# Fitting a minibinder to a MEKHLA domain

The binder covers a surface of short helices, loops and strands on a MEKHLA domain-containing protein from Gammaproteobacteria. A hydrophobic patch lies in the middle, with a pair of aspartates to one side and a glutamate and an arginine to the other.

Target sequence: MQNNEPSKYNNFLETHAKKLIDSFFRVTKKRLIDIATDGNIYQALYEAPFCVVSHNADSDPIFNYANKAAQTAFEMHWDDFIHLPSRLSAEAITQEERQKLLARVTQNDFIDDYTGVRISSTGKRFFIEDAIVWNIKDEHSHYHGQAAVIYKYRHI

Starting binder, 84 residues: SLEEEEQILIDKLNLATALFKLAIKKFKNSTKEYKDAVEGKVDDTEEEIEEKLELVEKYEKKVKTFGKAVKKLEKELKEVRAKM

A model of the two together, with the target as the first chain:
């Protein structure tokens, strides 16, 4: 069963959103999202002005979260996103480039200088710089997939 | 370069093909759910039946949109490859 879209009925996918927020803090020592003390942080993540996506731990990972900003950038609704292999949203890179990226993320659990070109559902290409990619590990170091935060992007 | 143009088209085609296949699956599923509701196999209100019809129409449009995109990208890819 795929994740249901974040809404008030599942507290904005609280269990998964908490993993994203907690894992980001563990590896980067920074907060993924800041809110006022009486706000709903899971809703704030879903409605944040920056893109957040994640994929599962499968050998060919499939998206399992995309906040509203990401759905806008990729021009895909939730139910399209969570069925898409994450590799299809990115332009291909060489095996050497992939291995170098994988080694850095494996060693540090995150990188904060990711650059790349993504492809929207309508074929628009957009360039991202200084995105943060991190491993989603729970408090027992069990790997649940990877996530990315994209603060800005430009169409090319 | 022609090699860069080819790769861009391959990347676009792979995404469009995946979205086309997904739209077909959603169209088939929504059509079945709509038919079941119209035939009284579930206790849907008239509003719920209309919502299911809207989903069928939404996914029918997506099938057409991504189908056209796949055909266009396949043609463009063939044209680039012919120049290589």
């Amino acid at each position: 069963m795929q994740n249901n879209e974040p809404s008030k009925y599942n507290n904005f996918l609280e269990t998964h959103a908490k993993k994203l927020i907690d894992s980001f803090f563990r590896v980067t020592k920074k907060r993924l999202i800041d809110i006022a003390t009486d706000g709903n942080i899971y809703q704030a993540l879903y409605e944040a002005p920056f893109c957040v996506v994640s994929h599962n731990a499968d050998s060919d990972p499939i998206f399992n979260y995309a906040n509203k900003a990401a759905q806008t950038a990729f021009e895909m609704h939730w139910d399209d996103f969570i069925h898409l292999p994450s590799r299809l949203s990115a332009e291909a890179i060489t095996q050497e480039e992939r291995q170098k990226l994988l080694a850095r993320v494996t060693q540090n659990d995150f990188i904060d200088d990711y650059t790349g070109v993504r492809i929207s559902s309508t074929g628009k290409r957009f360039f991202i710089e200084d995105a943060i990619v991190w491993n989603i590990k729970d408090e027992h170091s069990h790997y649940h997939g990877q996530a990315a935060v994209i603060y800005k992007y430009r169409h090319i | 370069s022609l090699e860069e143009e080819e790769q861009i088209l391959i990347d676009k085609l792979n995404l469009a093909t995946a979205l086309f296949k997904l739209a077909i699956k959603k169209f088939k599923n929504s059509t079945k759910e709509y038919k079941d509701a119209v035939e009284g196999k579930v206790d849907d209100t008239e509003e719920e039946i209309e919502e299911k019809l809207e989903l069928v129409e939404k996914y029918e449009k997506k099938v057409k949109t991504f189908g056209k995109a796949v055909k266009k990208l396949e043609k463009e890819l063939k044209e680039v490859r012919a120049k290589m």

The binder's first helix runs from the target's Arg125 and Glu91, across Leu84, Leu88 and Ile119, to Asp79 and Asp80. Its second helix also reaches those aspartates, along with the target's Ser121.

All structures here are predictions, and every effect on binding is computed from them rather than measured. Each mutant is compared with the parent sequence, meaning the best design so far, and mutations always refer to binder residues.

## 1. K62R

Lys62, on the binder's second helix, forms a salt bridge with the target's Asp80. With arginine there, the modelled interaction is essentially unchanged. Arg62 keeps the bridge, although the binder's Lys26 loses its own link to Asp80. One positive side chain seems to serve as well as the other, and the parent sequence stays.

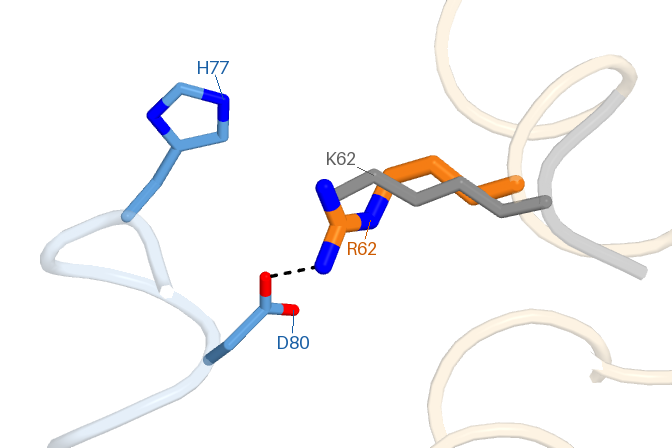
K62R near the target's His77 and Asp80, with the old side chain in gray, the new one in orange and target residues in blue. Each close-up shows one of several predicted models, with close polar atoms joined by dashes; the text counts only contacts that most of the models share.

## 2. L22A

Leu22, on the first helix, rests against the target's Asp80 and His83. Trimming it to alanine is computed to be neutral, so leucine remains. Ala22 makes no lasting contact. The binder's Lys26 trades its aspartate salt bridges for His83, and Lys62 gains a hydrogen bond to the target's His77, which may offset the lost packing.

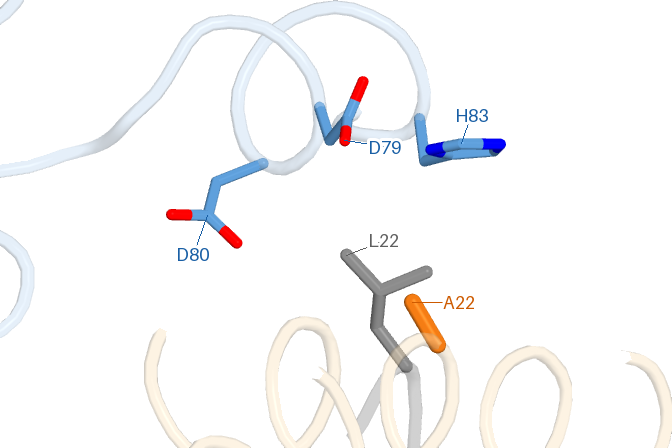
L22A beside the target's Asp79, Asp80 and His83.

## 3. L22I

The same leucine, lying against Asp80 and His83, now becomes isoleucine. This is a predicted gain, and Ile22 enters the parent sequence. It packs against the target's His83 and Leu84, while the binder's Lys26 moves from Asp79 to hydrogen-bond with His83. Branching closer to the backbone probably lets this greasy side chain meet a leucine, a better match than a carboxylate.

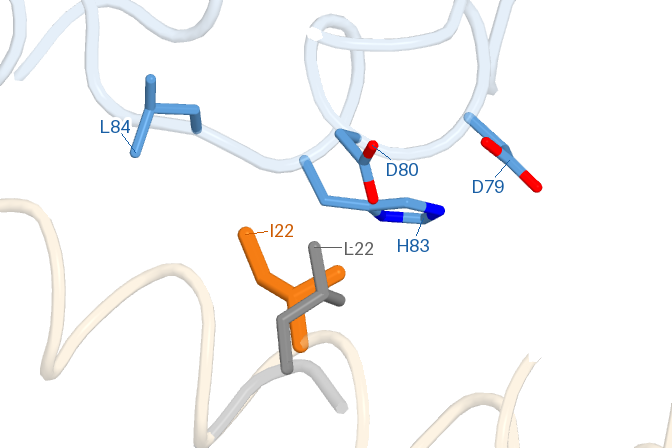
L22I with the target's Asp79, Asp80, His83 and Leu84.

## 4. K12P

Lys12, on the first helix, lies along the target's Arg125. The proline mutant ranks lower and is dropped. Pro12 touches the target's Ile119 instead, and the binder's Phe66 comes away from Ser121. Proline lacks both lysine's reach and the backbone NH that helices rely on, so it may disturb how the binder sits.

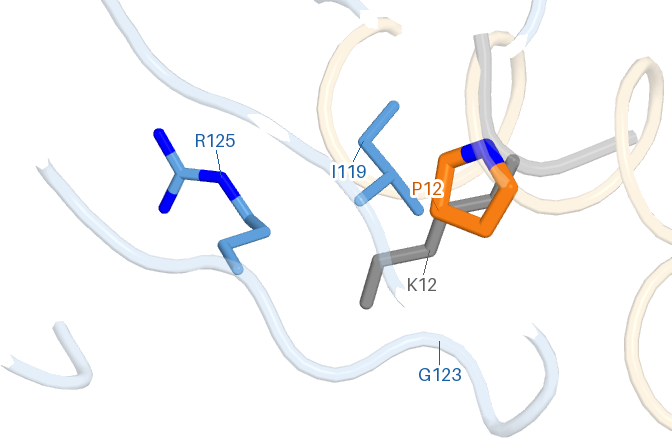
K12P near the target's Ile119, Gly123 and Arg125.

## 5. A18D

Ala18, on the first helix, only grazes the target's Leu84 and Leu88. Aspartate here brings a large predicted loss, and alanine stays. No reliable binding pose emerges, so there are no new contacts to read. A likely cause is the cost of stripping water from a charged group beside hydrophobic side chains.

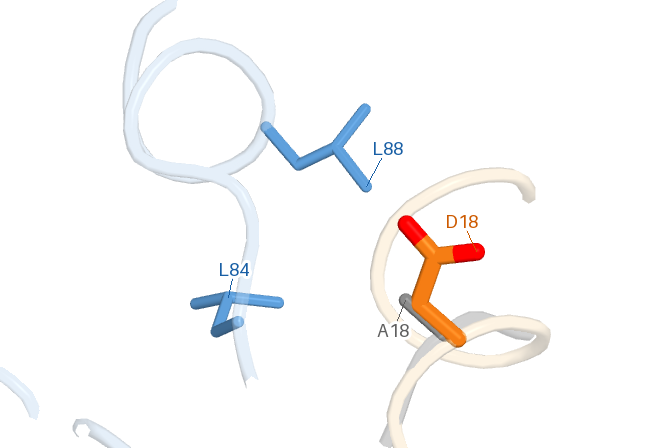
A18D, overlaid on the pose of the parent sequence, with the target's Leu84 and Leu88.

## 6. K58R

On the second helix, Lys58 forms a salt bridge with the target's Asp79. Swapping in arginine leaves the ranking about where it was, and the parent sequence keeps lysine. Arg58 makes the same bridge, so its broader charged head apparently adds little.

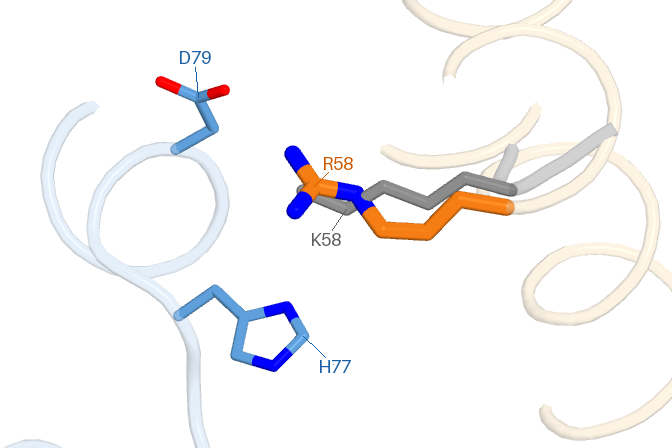
K58R near the target's His77 and Asp79.

## 7. K62E

This mutation reverses the charge of Lys62, which now hydrogen-bonds to the target's His77 as well as pairing with Asp80. The computed effect is negligible, and the mutation is not kept. Glu62 loses those contacts and sits near the like-charged Asp80, but the binder's Lys26 gives up its hydrogen bond to His83 and bridges both aspartates. That flexible lysine may be covering for the loss.

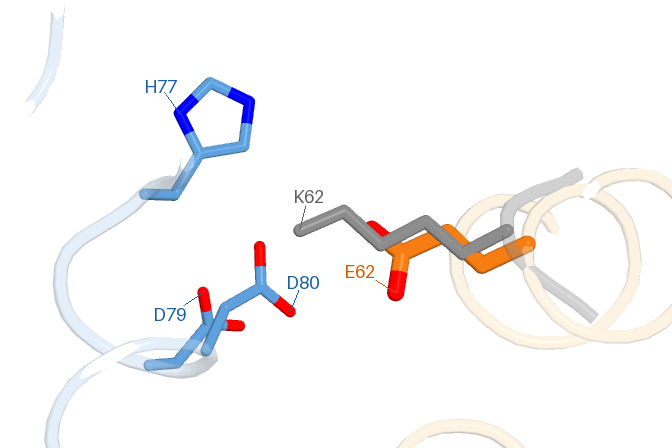
K62E with the target's His77, Asp79 and Asp80.

## 8. L15F

Leu15, on the first helix, nestles among the target's Leu84, Leu88 and Ile119. With phenylalanine in its place, the modelled interaction gets much weaker, so leucine stays. The binder no longer has a convincing placement on the target. Both residues are hydrophobic, which points to shape: a rigid ring probably cannot fit where leucine does.

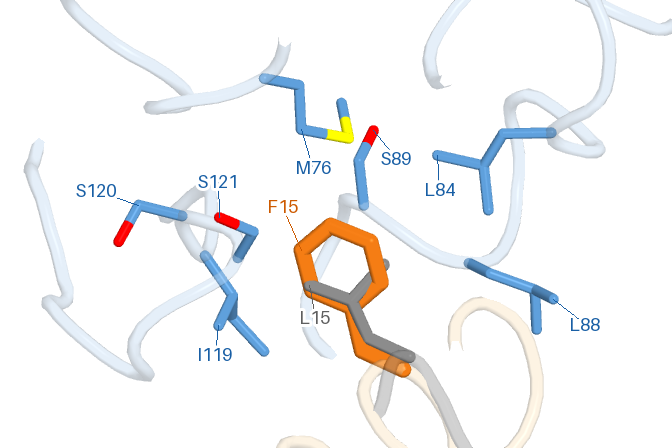
L15F among the target's Met76, Leu84, Leu88, Ser89, Ile119, Ser120 and Ser121.

## 9. F66L

Phe66, on the second helix, leans on the target's Ser121. Replacing it with leucine is computed to be unfavorable, and the parent sequence stands. Leu66 has no persistent target contact. The binder's Lys26 also stops packing against His83, and Lys58 loses its bridge to Asp79. The smaller side chain seems unable to span the gap to the Ser121 loop.

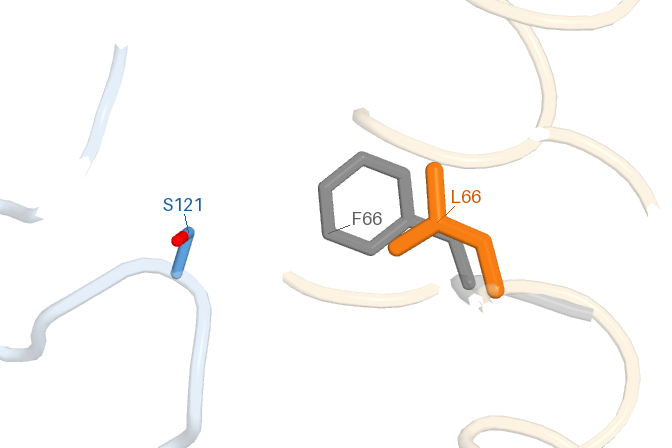
F66L opposite the target's Ser121.

## 10. L15Y

Next, tyrosine replaces Leu15 in its seat among the target's Leu84, Leu88 and Ile119. This mutant ranks far lower and is discarded. As with phenylalanine, the prediction finds no dependable pose. The ring's bulk is the likely shared problem, and tyrosine also brings a polar hydroxyl to a greasy site.

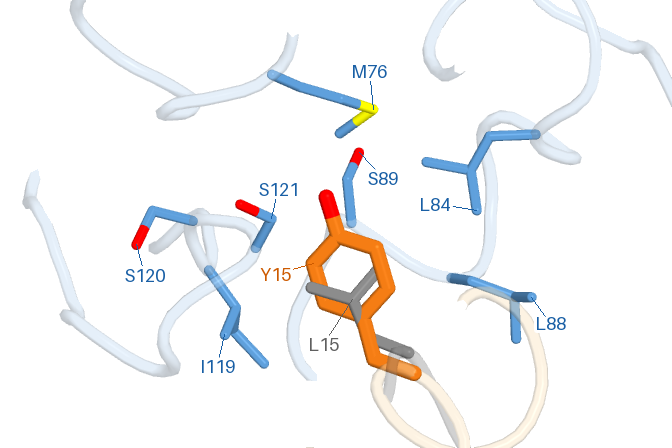
L15Y with the target's Met76, Leu84, Leu88, Ser89, Ile119, Ser120 and Ser121.

## 11. D11P, N14F, L15W and I22V

Four positions on the first helix change together. Asp11 lies against the target's Glu91 and hydrogen-bonds to the backbone of Ala92, while Asn14 brushes Leu88. Leu15 sits in the hydrophobic patch, and Ile22 meets His83 and Leu84.

The result is a large predicted loss, and none is carried forward. The complex has no trustworthy pose. Tryptophan at 15 is suspect given the other aromatics, as is proline within a helix, but this mutant cannot separate the causes.

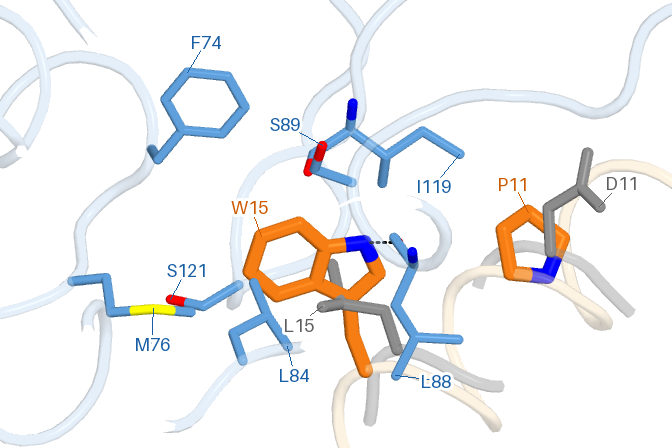
L15W and D11P with the target's Phe74, Met76, Leu84, Leu88, Ser89, Ile119 and Ser121.

## 12. D11E

This time Asp11 changes alone, lengthening the side chain that sits by the target's like-charged Glu91 and bonds to the Ala92 backbone. The modelled interaction gets weaker, so aspartate is retained. Glu11 preserves those contacts, and the binder's Lys12 even adds packing against the target's Gly123. The contacts do not explain this loss.

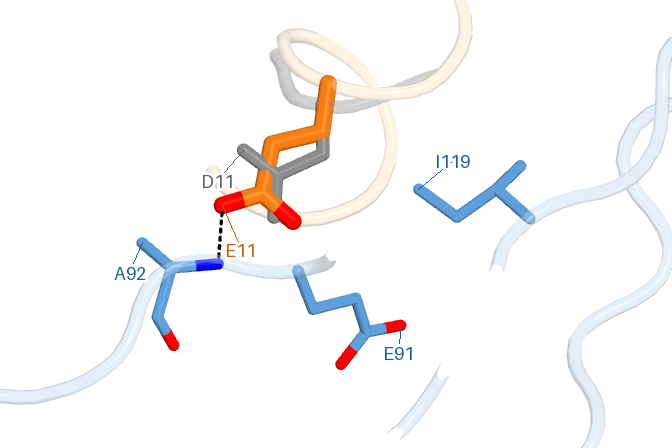
D11E near the target's Glu91, Ala92 and Ile119.

## 13. K26L

Lys26, on the first helix, packs against the target's His83 and hydrogen-bonds to it. Leucine here is computed to be favorable and joins the parent sequence. Leu26 rests on the target's Asp79, while the His83 contacts and the binder's Lys58 bridge to Asp79 disappear. Lys26 changes partners from mutant to mutant, so a less flexible, helix-friendly residue may pack more consistently, though the contacts alone do not settle it.

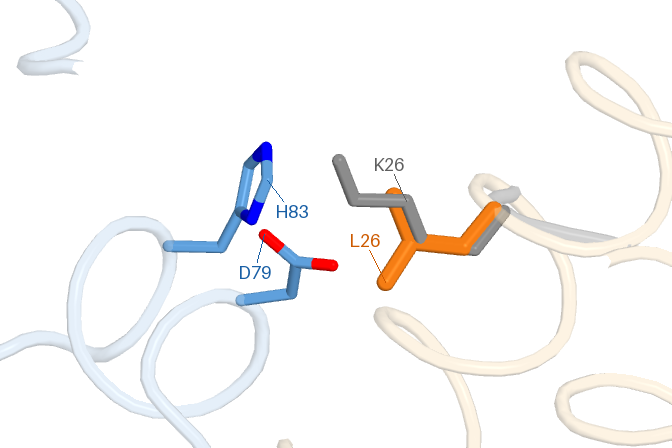
K26L beside the target's Asp79 and His83.

## 14. E4R, K58E, K62R and F66Y

Glu4 has no regular target contact, and Lys58 now only skims the target's His77 and Asp79. Lys62 bonds to His77 and Asp80, and Phe66 leans on Ser121. Mutating all four gives a predicted gain, and the whole set passes into the parent sequence.

Arg4 still has no steady partner, and Glu58 just brushes His77. Arg62 packs against and hydrogen-bonds to His77 while bridging both Asp79 and Asp80. Tyr66 keeps the Ser121 contact and adds a hydrogen bond to Asp80, which the binder's Leu19 now also touches. This richer network around the aspartates plausibly helps, but no single mutation can take the credit. K62R alone was neutral in the starting binder.

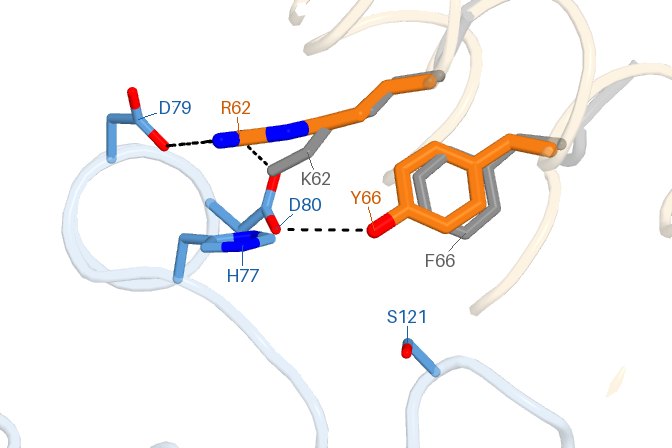
K62R and F66Y with the target's His77, Asp79, Asp80 and Ser121.

## 15. D11V, A18L, I22V and Y59F

In the parent sequence, Asp11 bonds to the target's Ala92 backbone, Ala18 grazes Leu84 and Leu88, and Ile22 meets His83 and Leu84. Tyr59, on the second helix, packs against Asp79 and hydrogen-bonds to it. The combination is computed to be strongly unfavorable and is set aside.

Val11 trades its hydrogen bond for contact with the target's Ile119. Leu18 presses on Leu84 and Leu88, Val22 keeps only His83, and Phe59 hardly reaches Asp79. The binder's Leu15 also loses Leu88, and Arg62 its bridge to Asp79. Extra bulk at 18 may crowd Leu15 out, or lost polar contacts may matter more; the effects cannot be untangled here.

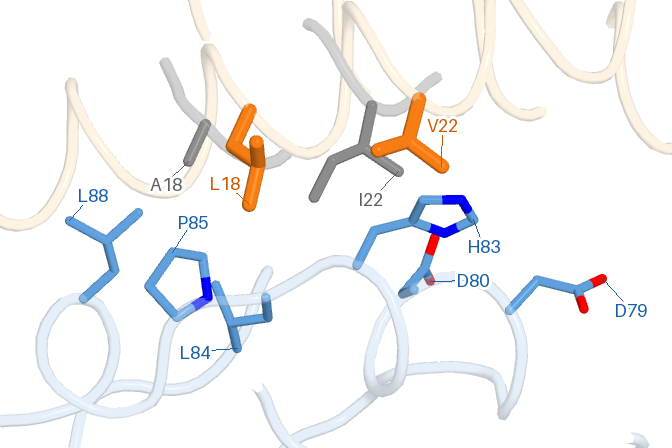
I22V and A18L with the target's Asp79, Asp80, His83, Leu84, Pro85 and Leu88.

## 16. Y59L

Tyr59, with its packing and hydrogen bond at the target's Asp79, now changes alone to leucine. The mutant ranks about level with the parent sequence, which keeps tyrosine. Leu59 makes only glancing contact with Asp79, while the binder's Arg62 and Tyr66 add packing against Asp80. The hydrogen bond appears dispensable in this setting.

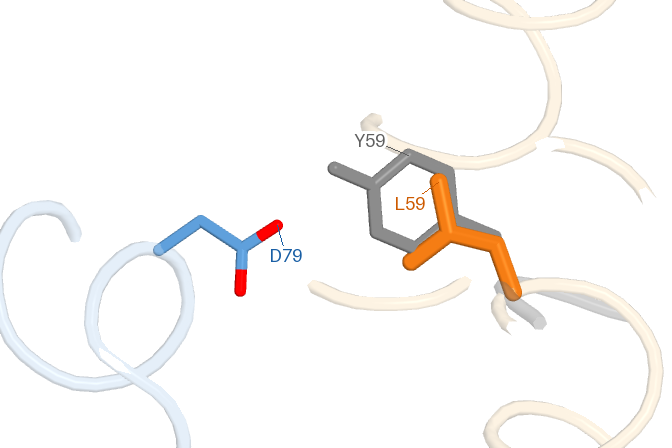
Y59L beside the target's Asp79.

## What this target wants

The best design is mutant 14, which carries E4R, L22I, K26L, K58E, K62R and F66Y. It ranks far higher than the starting binder, and its interface is predicted with confidence.

Final binder: SLEREEQILIDKLNLATALFKIAIKLFKNSTKEYKDAVEGKVDDTEEEIEEKLELVEEYEKRVKTYGKAVKKLEKELKEVRAKM

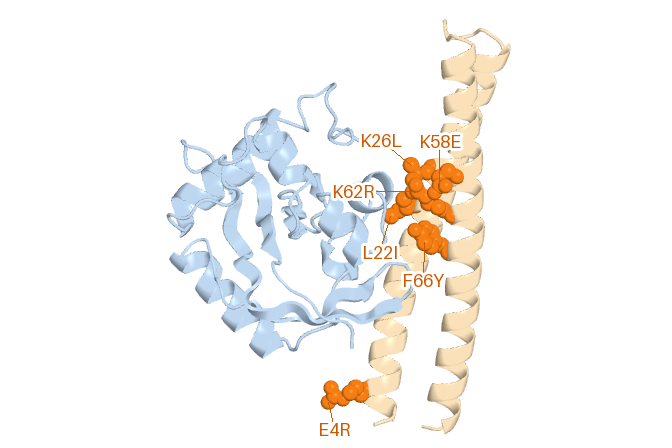
The final complex, with the target in pale blue, the binder in pale orange and side chains that differ from the start as orange spheres.

The predictions favor a hydrophobic center of the right size. The binder's Leu15 fits among the target's Met76, Leu84, Leu88 and Ile119, with Leu19 alongside and a small alanine at 18. Farther along, they prefer isoleucine at 22, against the target's His83 and Leu84, and leucine at 26, against Asp79. At the other end, the binder's Ile8 and Lys12 lie against Arg125, and aspartate at 11, which bonds to the Ala92 backbone, ranks above glutamate.

On the second helix, the models favor an aromatic ring at 66 to reach the target's Ser121. In the best design, Tyr66 and Arg62 together engage the acidic edge around Asp80, although single changes at 58, 59 and 62 make little computed difference. The clearest things to avoid, by these predictions, are aromatic rings at 15, a negative charge at 18, proline at 12 and shrinking 66 to leucine.